# Engineering a nanobody against a bacterial aminotransferase

The target is a putative bacterial N-acetyl-LL-diaminopimelate aminotransferase.

Target sequence: MHQMMAAFKQRRDMFVAGLNEIPGISCRMPRGAFYAFANIRGTGMDSRACADFFLEQAGVACLSGASFGAAGEGFIRFSYANSLENLQEALERIRTALQKR

Starting nanobody, numbered sequentially: QVQLVESGGGLVQAGGSLRLSCAASRSIPGLRIRGWYRQAPGKQRELVADIYTKSYIIYADSVKGRFTIARDNAKNTAYLQMNSLKPEDTAVYYCNAKIFSEDTEDLWGQGTQVTVSS

This is the structural model for those sequences.
């Protein structure tokens, strides 16, 4: 229990920090477990196009914020329930895909 | 083909400082220098510092507050500033990188000796 909570906090902290270092993306520290909501308005894409882009060009599955209604537009939901290694790989793939755009 | 080259090791008295450098021999897509490990004689290699992002860094408890890692992505170089060195910091220090591709690979340097005398 205690070690499991510490591991998720570490994954969350690293993943949120990494998202905020990608040009066009910002992310507030989530209060709940498992999900980060990234503001992707700086990418120039709407959330549905951005989710498709991350899946097709970075191989990162995520959920368009528009799935939660109009108030969710401009955001992408990412799961950080993954290993640190996989999260780091996802961040690198997203950064690289956006750079090539 | 790409190599990690460590430099900056040497002999130093306790309380002294050293700055290690690690440079990739050439730039390749997906290469990220991750950090530093060390291995003392008769011991297993242990993490010293791991830089996941510019702002998310993990240090071994034994070096927190004394060692600082930084990465210069433009130069494909990482640095380890080691202050307040102690004899127990004596080890071979290895730079580590990952190459993120279809098969993510670990890349290790040859190591640089750090010896801290009392």
């Amino acid at each position: 229990m205690h070690q499991m909570m510490a591991a998720f906090k570490q994954r969350r902290d690293m993943f949120v920090a990494g998202l905020n270092e990608i040009p066009g993306i910002s992310c507030r520290m989530p209060r709940g477990a498992f999900y980060a909501f990234a503001n992707i308005r700086g990418t120039g894409m709407d959330s549905r196009a951005c989710a498709d882009f991350f899946l097709e060009q970075a191989g990162v599955a995520c959920l368009s914020g528009a799935s939660f209604g109009a108030a969710g537009e401009g955001f992408i939901r990412f799961s950080y329930a993954n290993s640190l290694e996989n999260l780091q790989e996802a961040l690198e793939r997203i950064r690289t895909a956006l750079q090539k755009r | 083909q790409v190599q990690l080259v460590e430099s900056g090791g040497g002999l130093v008295q306790a309380g002294g400082s050293l700055r290690l450098s690690c440079a990739a021999s050439r730039s390749i897509p997906g290469l990220r220098i991750r950090g530093w490990y060390r291995q003392a004689p008769g011991k297993q290699r242990e993490l010293v510092a791991d830089i996941y992002t510019k702002s998310y860094i993990i240090y071994a408890d034994s070096v927190k507050g004394r060692f600082t890692i930084a990465r210069d992505n433009a130069k494909n170089t990482a640095y380890l500033q080691m202050n307040s060195l102690k004899p127990e910091d004596t080890a071979v220090y290895y730079c580590n990188a990952k190459i993120f591709s279809e098969d993510t690979e670990d890349l290790w340097g040859q190591g640089t000796q750090v010896t801290v005398s009392s």

All structures and binding effects here are computed, and would need experiments to confirm them.

## Round 1

Applied together, T53G, S55D and T104V are predicted to be highly detrimental to binding. In the parent (the best design so far), T53 and S55 of CDR2 hydrogen-bond to target E21. The variant has no reliable pose, but glycine removes one hydroxyl and aspartate replaces the other with a charge that may repel E21.

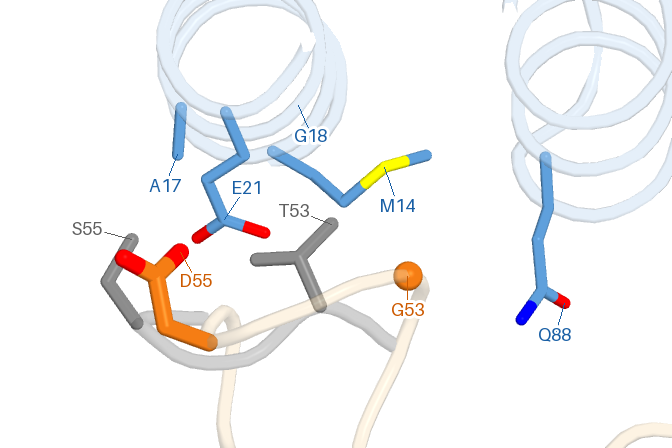
T53G and S55D overlaid on the parent's pose near target M14, A17, G18, E21 and Q88, with old side chains gray, new ones orange and target residues blue. Dashes in these pictures mark polar contacts in a single prediction; the text goes by what most predictions agree on, which may be fewer bonds.

## Round 2

The Y52N, S101L, T104S form is predicted to perform worse than the parent, and cannot be placed confidently. Binder S101 and T104 only graze the target, whereas Y52 rests against target M14, L84 and Q88. Losing that ring is a plausible cause.

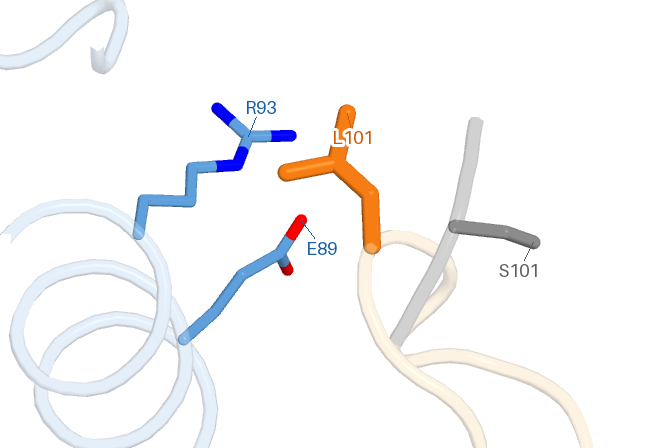
S101L overlaid on the parent's pose, beside target E89 and R93.

## Round 3

For Y56N, F100V and T104V, the prediction is strongly unfavorable. The parent's Y56 covers target Q10, D13 and M14, and its F100 lies on target Q88, E89 and E92. No dependable pose remains, perhaps because smaller side chains cannot cover these helical surfaces.

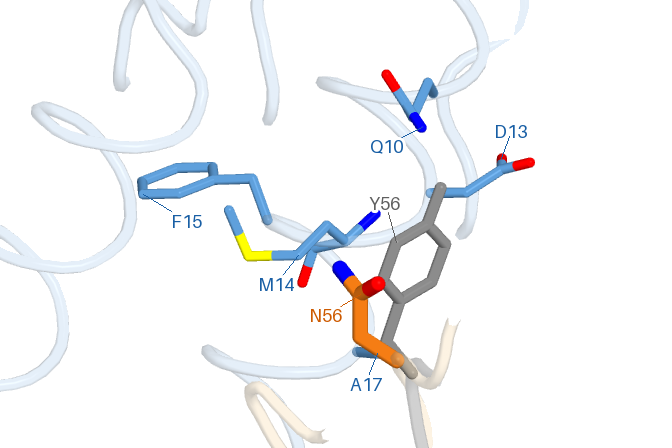
Y56N overlaid on the parent's pose, near target Q10, D13 and M14.

## Round 4

In this model, I51L with S55A appears to leave the nanobody far worse at binding, with its placement uncertain. Alanine cannot make serine's side-chain hydrogen bond to target E21. Binder I51 hardly reaches target Q88, although leucine could alter how CDR2 sits.

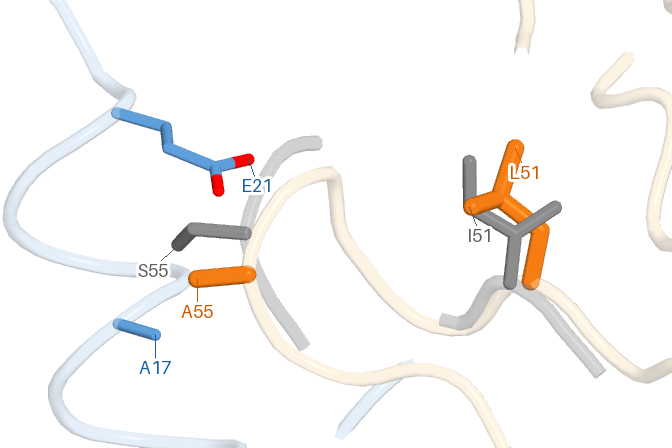
S55A and I51L, with target A17 and E21.

## Round 5

Bearing R34K, the nanobody is predicted to bind much more strongly. Like arginine, this CDR1 lysine lies against target Q88 and hydrogen-bonds to it. Binder I51 also gains a backbone hydrogen bond to Q88, suggesting that the slimmer cation lets CDR2 settle closer. This variant becomes the parent.

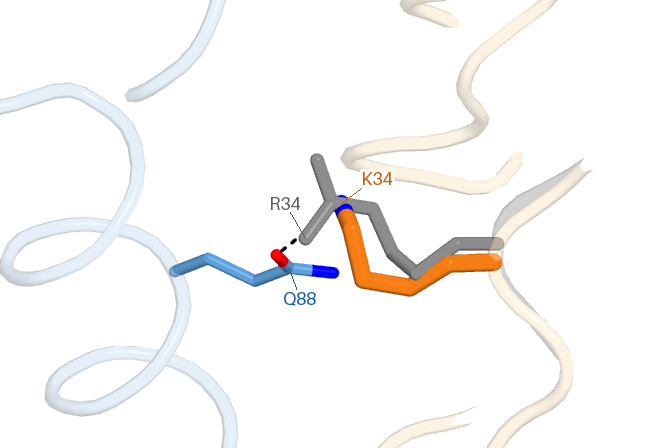
R34K beside target Q88.

## Round 6

Applied to the new parent, K54E and Y56F are predicted to benefit binding. Both CDR2 positions keep their contacts: E54 with target E21, including a backbone hydrogen bond, and F56 with target Q10, D13 and M14. The contacts therefore leave the gain unexplained. Both replacements carry forward.

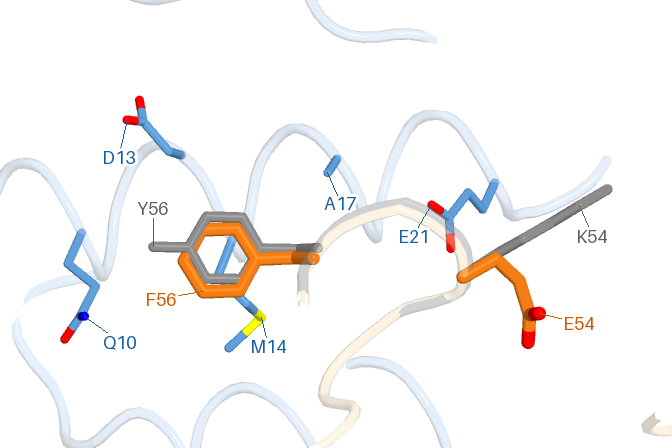
Y56F and K54E, with target Q10, D13, M14, A17 and E21.

## Round 7

The G30N, F100Y, S101D form performs far worse than the parent in the model. Binder N30 gains a hydrogen bond to target T96, while D101 and K98 form salt bridges with target K100 and E89, respectively. However, target Q88 loses both the ring's contact and its hydrogen bond with binder K34, and binder T104 loses its bond to target E89. These losses may outweigh the new pairings.

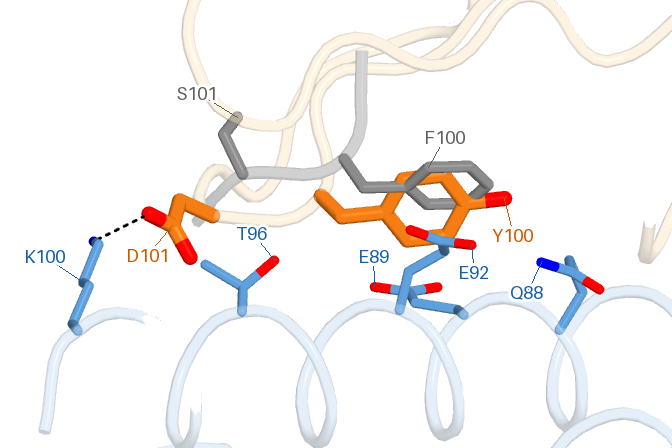
F100Y and S101D, with target Q88, E89, E92, T96 and K100.

## Round 8

For S55T, F56Y and S101G, the computed effect is very unfavorable. Binder positions 55 and 56 keep their partners, but the backbone hydrogen bond at 101 moves from target R93 to E89. Binder K34 and Y52 lose hydrogen bonds to target Q88 and E85, respectively. Glycine may loosen CDR3 and shift the interface, though it is not tested alone.

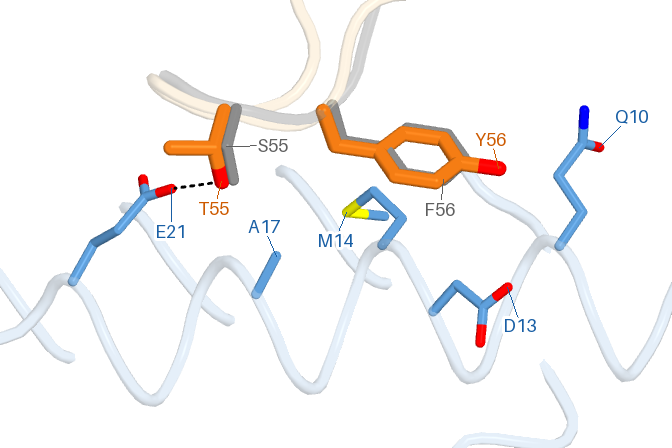
F56Y and S55T, with target Q10, D13, M14, A17 and E21.

## Round 9

Y52L, F56Y and K98R appear to leave the modelled nanobody much worse at binding. Binder position 56 keeps its contacts, and 98 has no stable partner either way. L52 touches target M14 and makes a backbone hydrogen bond to Q88, but lacks tyrosine's packing against L84 and Q88 and its bond to E85. That probably contributes to the decline.

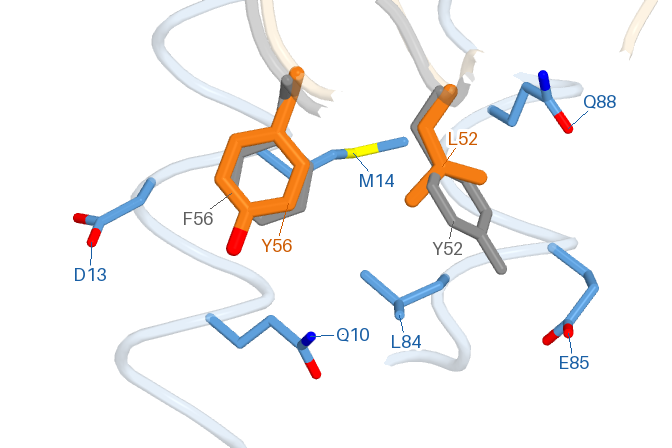
Y52L and F56Y, with target Q10, M14, L84, E85 and Q88.

## Round 10

With I58Q, the nanobody is expected to bind less strongly. Either side chain at this CDR2 position only brushes target Q10 and L84, so contacts offer little explanation. The β-branched isoleucine may better support the local strand.

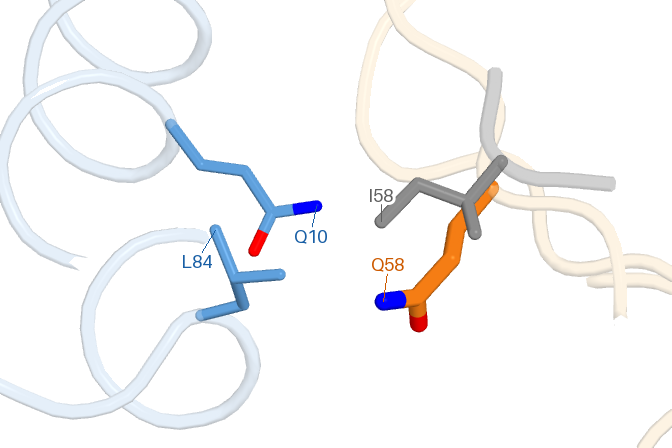
I58Q near target Q10 and L84.

## Round 11

Together, I51V and F56Y are predicted to be roughly neutral, and the parent stays. V51 preserves the backbone hydrogen bond to target Q88, and Y56 covers the same surface as phenylalanine. Unless the effects cancel, the hydroxyl matters little, which points tentatively to K54E for round 6's gain.

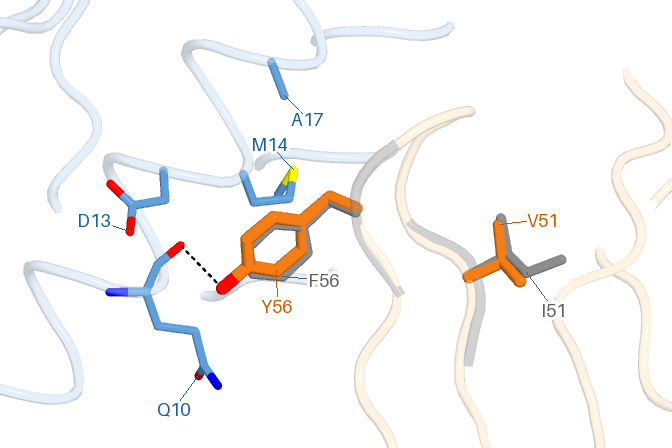
F56Y and I51V, with target Q10, D13, M14 and A17.

## Round 12

The E54D, S55P, F100L form is predicted to perform far below the parent, and finds no convincing pose. Proline lacks the backbone NH and hydroxyl that serine can offer target E21. Leucine also removes the flat ring lying on target Q88, E89 and E92. Either loss could matter, as could the shorter D54.

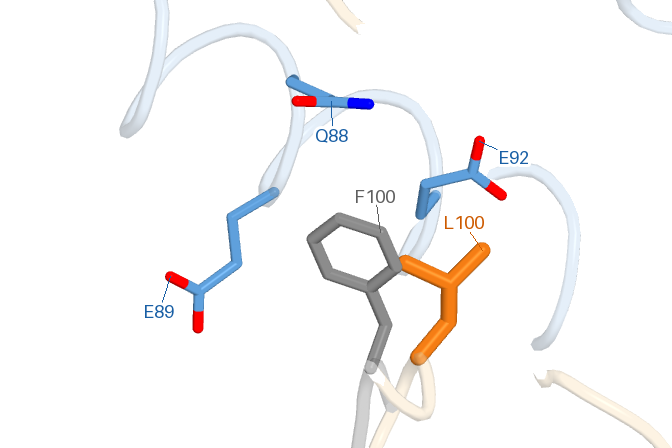
F100L overlaid on the parent's pose, against target Q88, E89 and E92.

## Round 13

For R32S, D50S and Y52A, the prediction is strongly unfavorable, with no trustworthy pose. The parent's R32 forms a salt bridge with target E92, which serine cannot, and alanine deletes the Y52 ring. Any relief from removing binder D50's charge near target E85 seems insufficient to compensate.

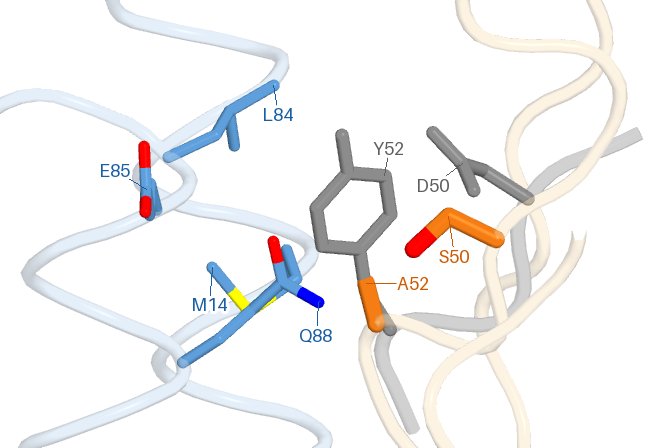
Y52A and D50S, with target M14, L84, E85 and Q88.

## Round 14

In this model, S55T, F100Y and E102R appear to leave the nanobody better at binding. In CDR3, position 102 trades a backbone hydrogen bond with target R93 for a bond to the backbone of target E56, and packs against target A58 and G59. Binder R32 and T104 gain packing against target R95 and E89, respectively. Meanwhile, T55 loses the hydrogen bonds to target E21, and Y100 leaves target Q88.

S55T and F100Y each occur in earlier losing variants, so arginine's long reach is an attractive explanation, but nothing isolates it. All three carry forward.

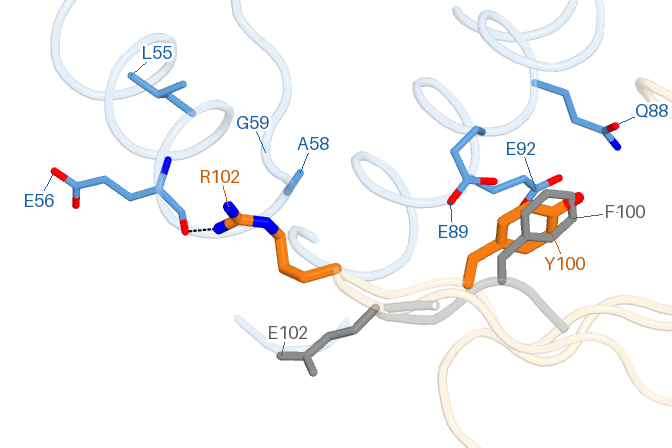
F100Y and E102R, with target E56, A58, G59, Q88, E89 and E92.

## Round 15

Bearing G30R, T53S and E54K, the nanobody is predicted to bind far less strongly. R30 brings positive charge near target K100. S53 hydrogen-bonds to target E21 but loses threonine's packing against M14 and G18, while K54 removes a like-charge pairing with E21 without forming a salt bridge. Binder R102 also loses its bond to target E56. Repulsion and poorer packing may both contribute.

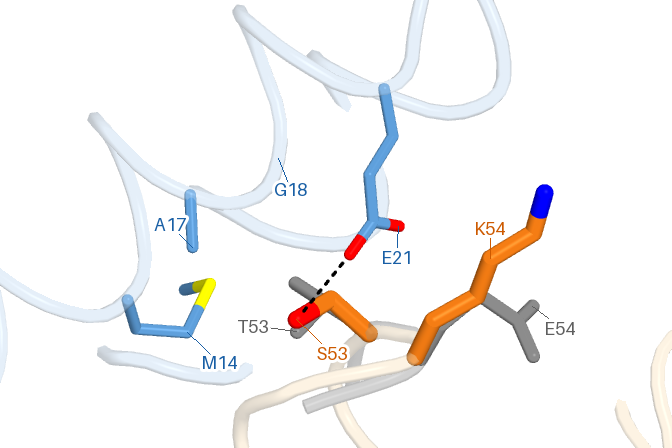
T53S and E54K, with target M14, A17, G18 and E21.

## Round 16

Applied to this parent, P29W is predicted to be about neutral for binding. The CDR1 tryptophan keeps proline's contact with target K100 and adds Q99, but touching these flexible polar side chains apparently earns little. The parent is retained.

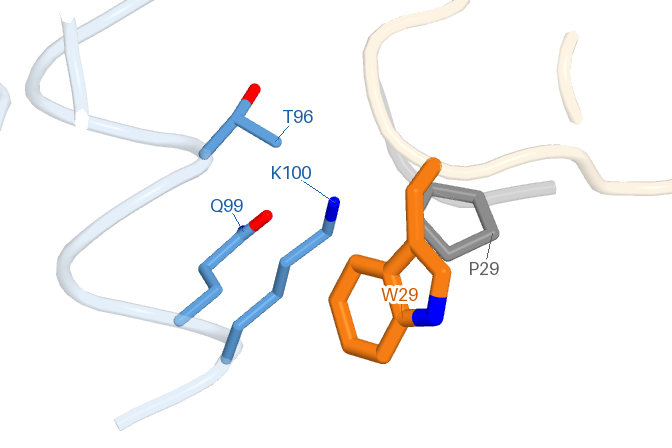
P29W near target T96, Q99 and K100.

## The final design

The best design comes from round 14 and carries R34K, K54E, S55T, Y56F, F100Y and E102R. Its interface is confidently modelled, and its predicted binding is far better than the starting nanobody's.

Final sequence: QVQLVESGGGLVQAGGSLRLSCAASRSIPGLRIKGWYRQAPGKQRELVADIYTETFIIYADSVKGRFTIARDNAKNTAYLQMNSLKPEDTAVYYCNAKIYSRDTEDLWGQGTQVTVSS

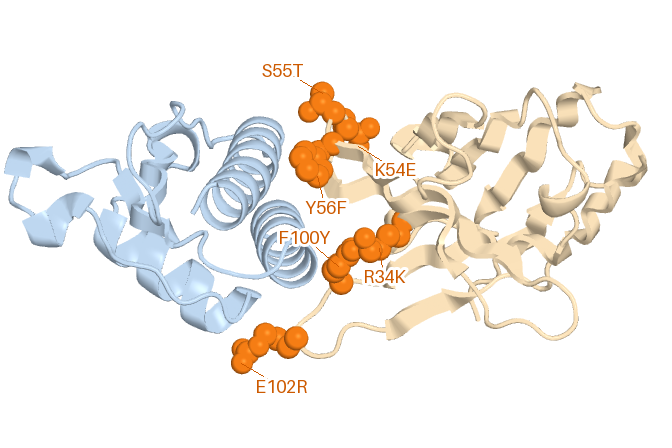
The final complex, with the target pale blue, the binder pale orange and side chains changed from the start as orange spheres.

## What this target wants

The predictions favor aromatic rings against the target's helices: tyrosine at binder 52 over target M14, L84, E85 and Q88, and phenylalanine or tyrosine at binder 56 (over target Q10 and M14) and 100 (over target E89 and E92).

Around these rings they favor well-placed cations. Binder K34, the only gain traced to a single replacement, bonds to target Q88 and ultimately pairs with E85. Binder R32 pairs with target E92, and R102 reaches the backbone of target E56. Charge matching is not the whole story, since binder E54 is retained beside target E21, where it makes a backbone hydrogen bond. Elsewhere in CDR2, the favored designs have threonine at 53, serine or threonine at 55, and isoleucine rather than glutamine at 58.

The predictions discourage replacing the rings with smaller side chains, or giving the binder aspartate, alanine or proline at 55, glycine or aspartate at 101, or arginine at 30. These cautions come from combined replacements, so each one's individual cost remains uncertain.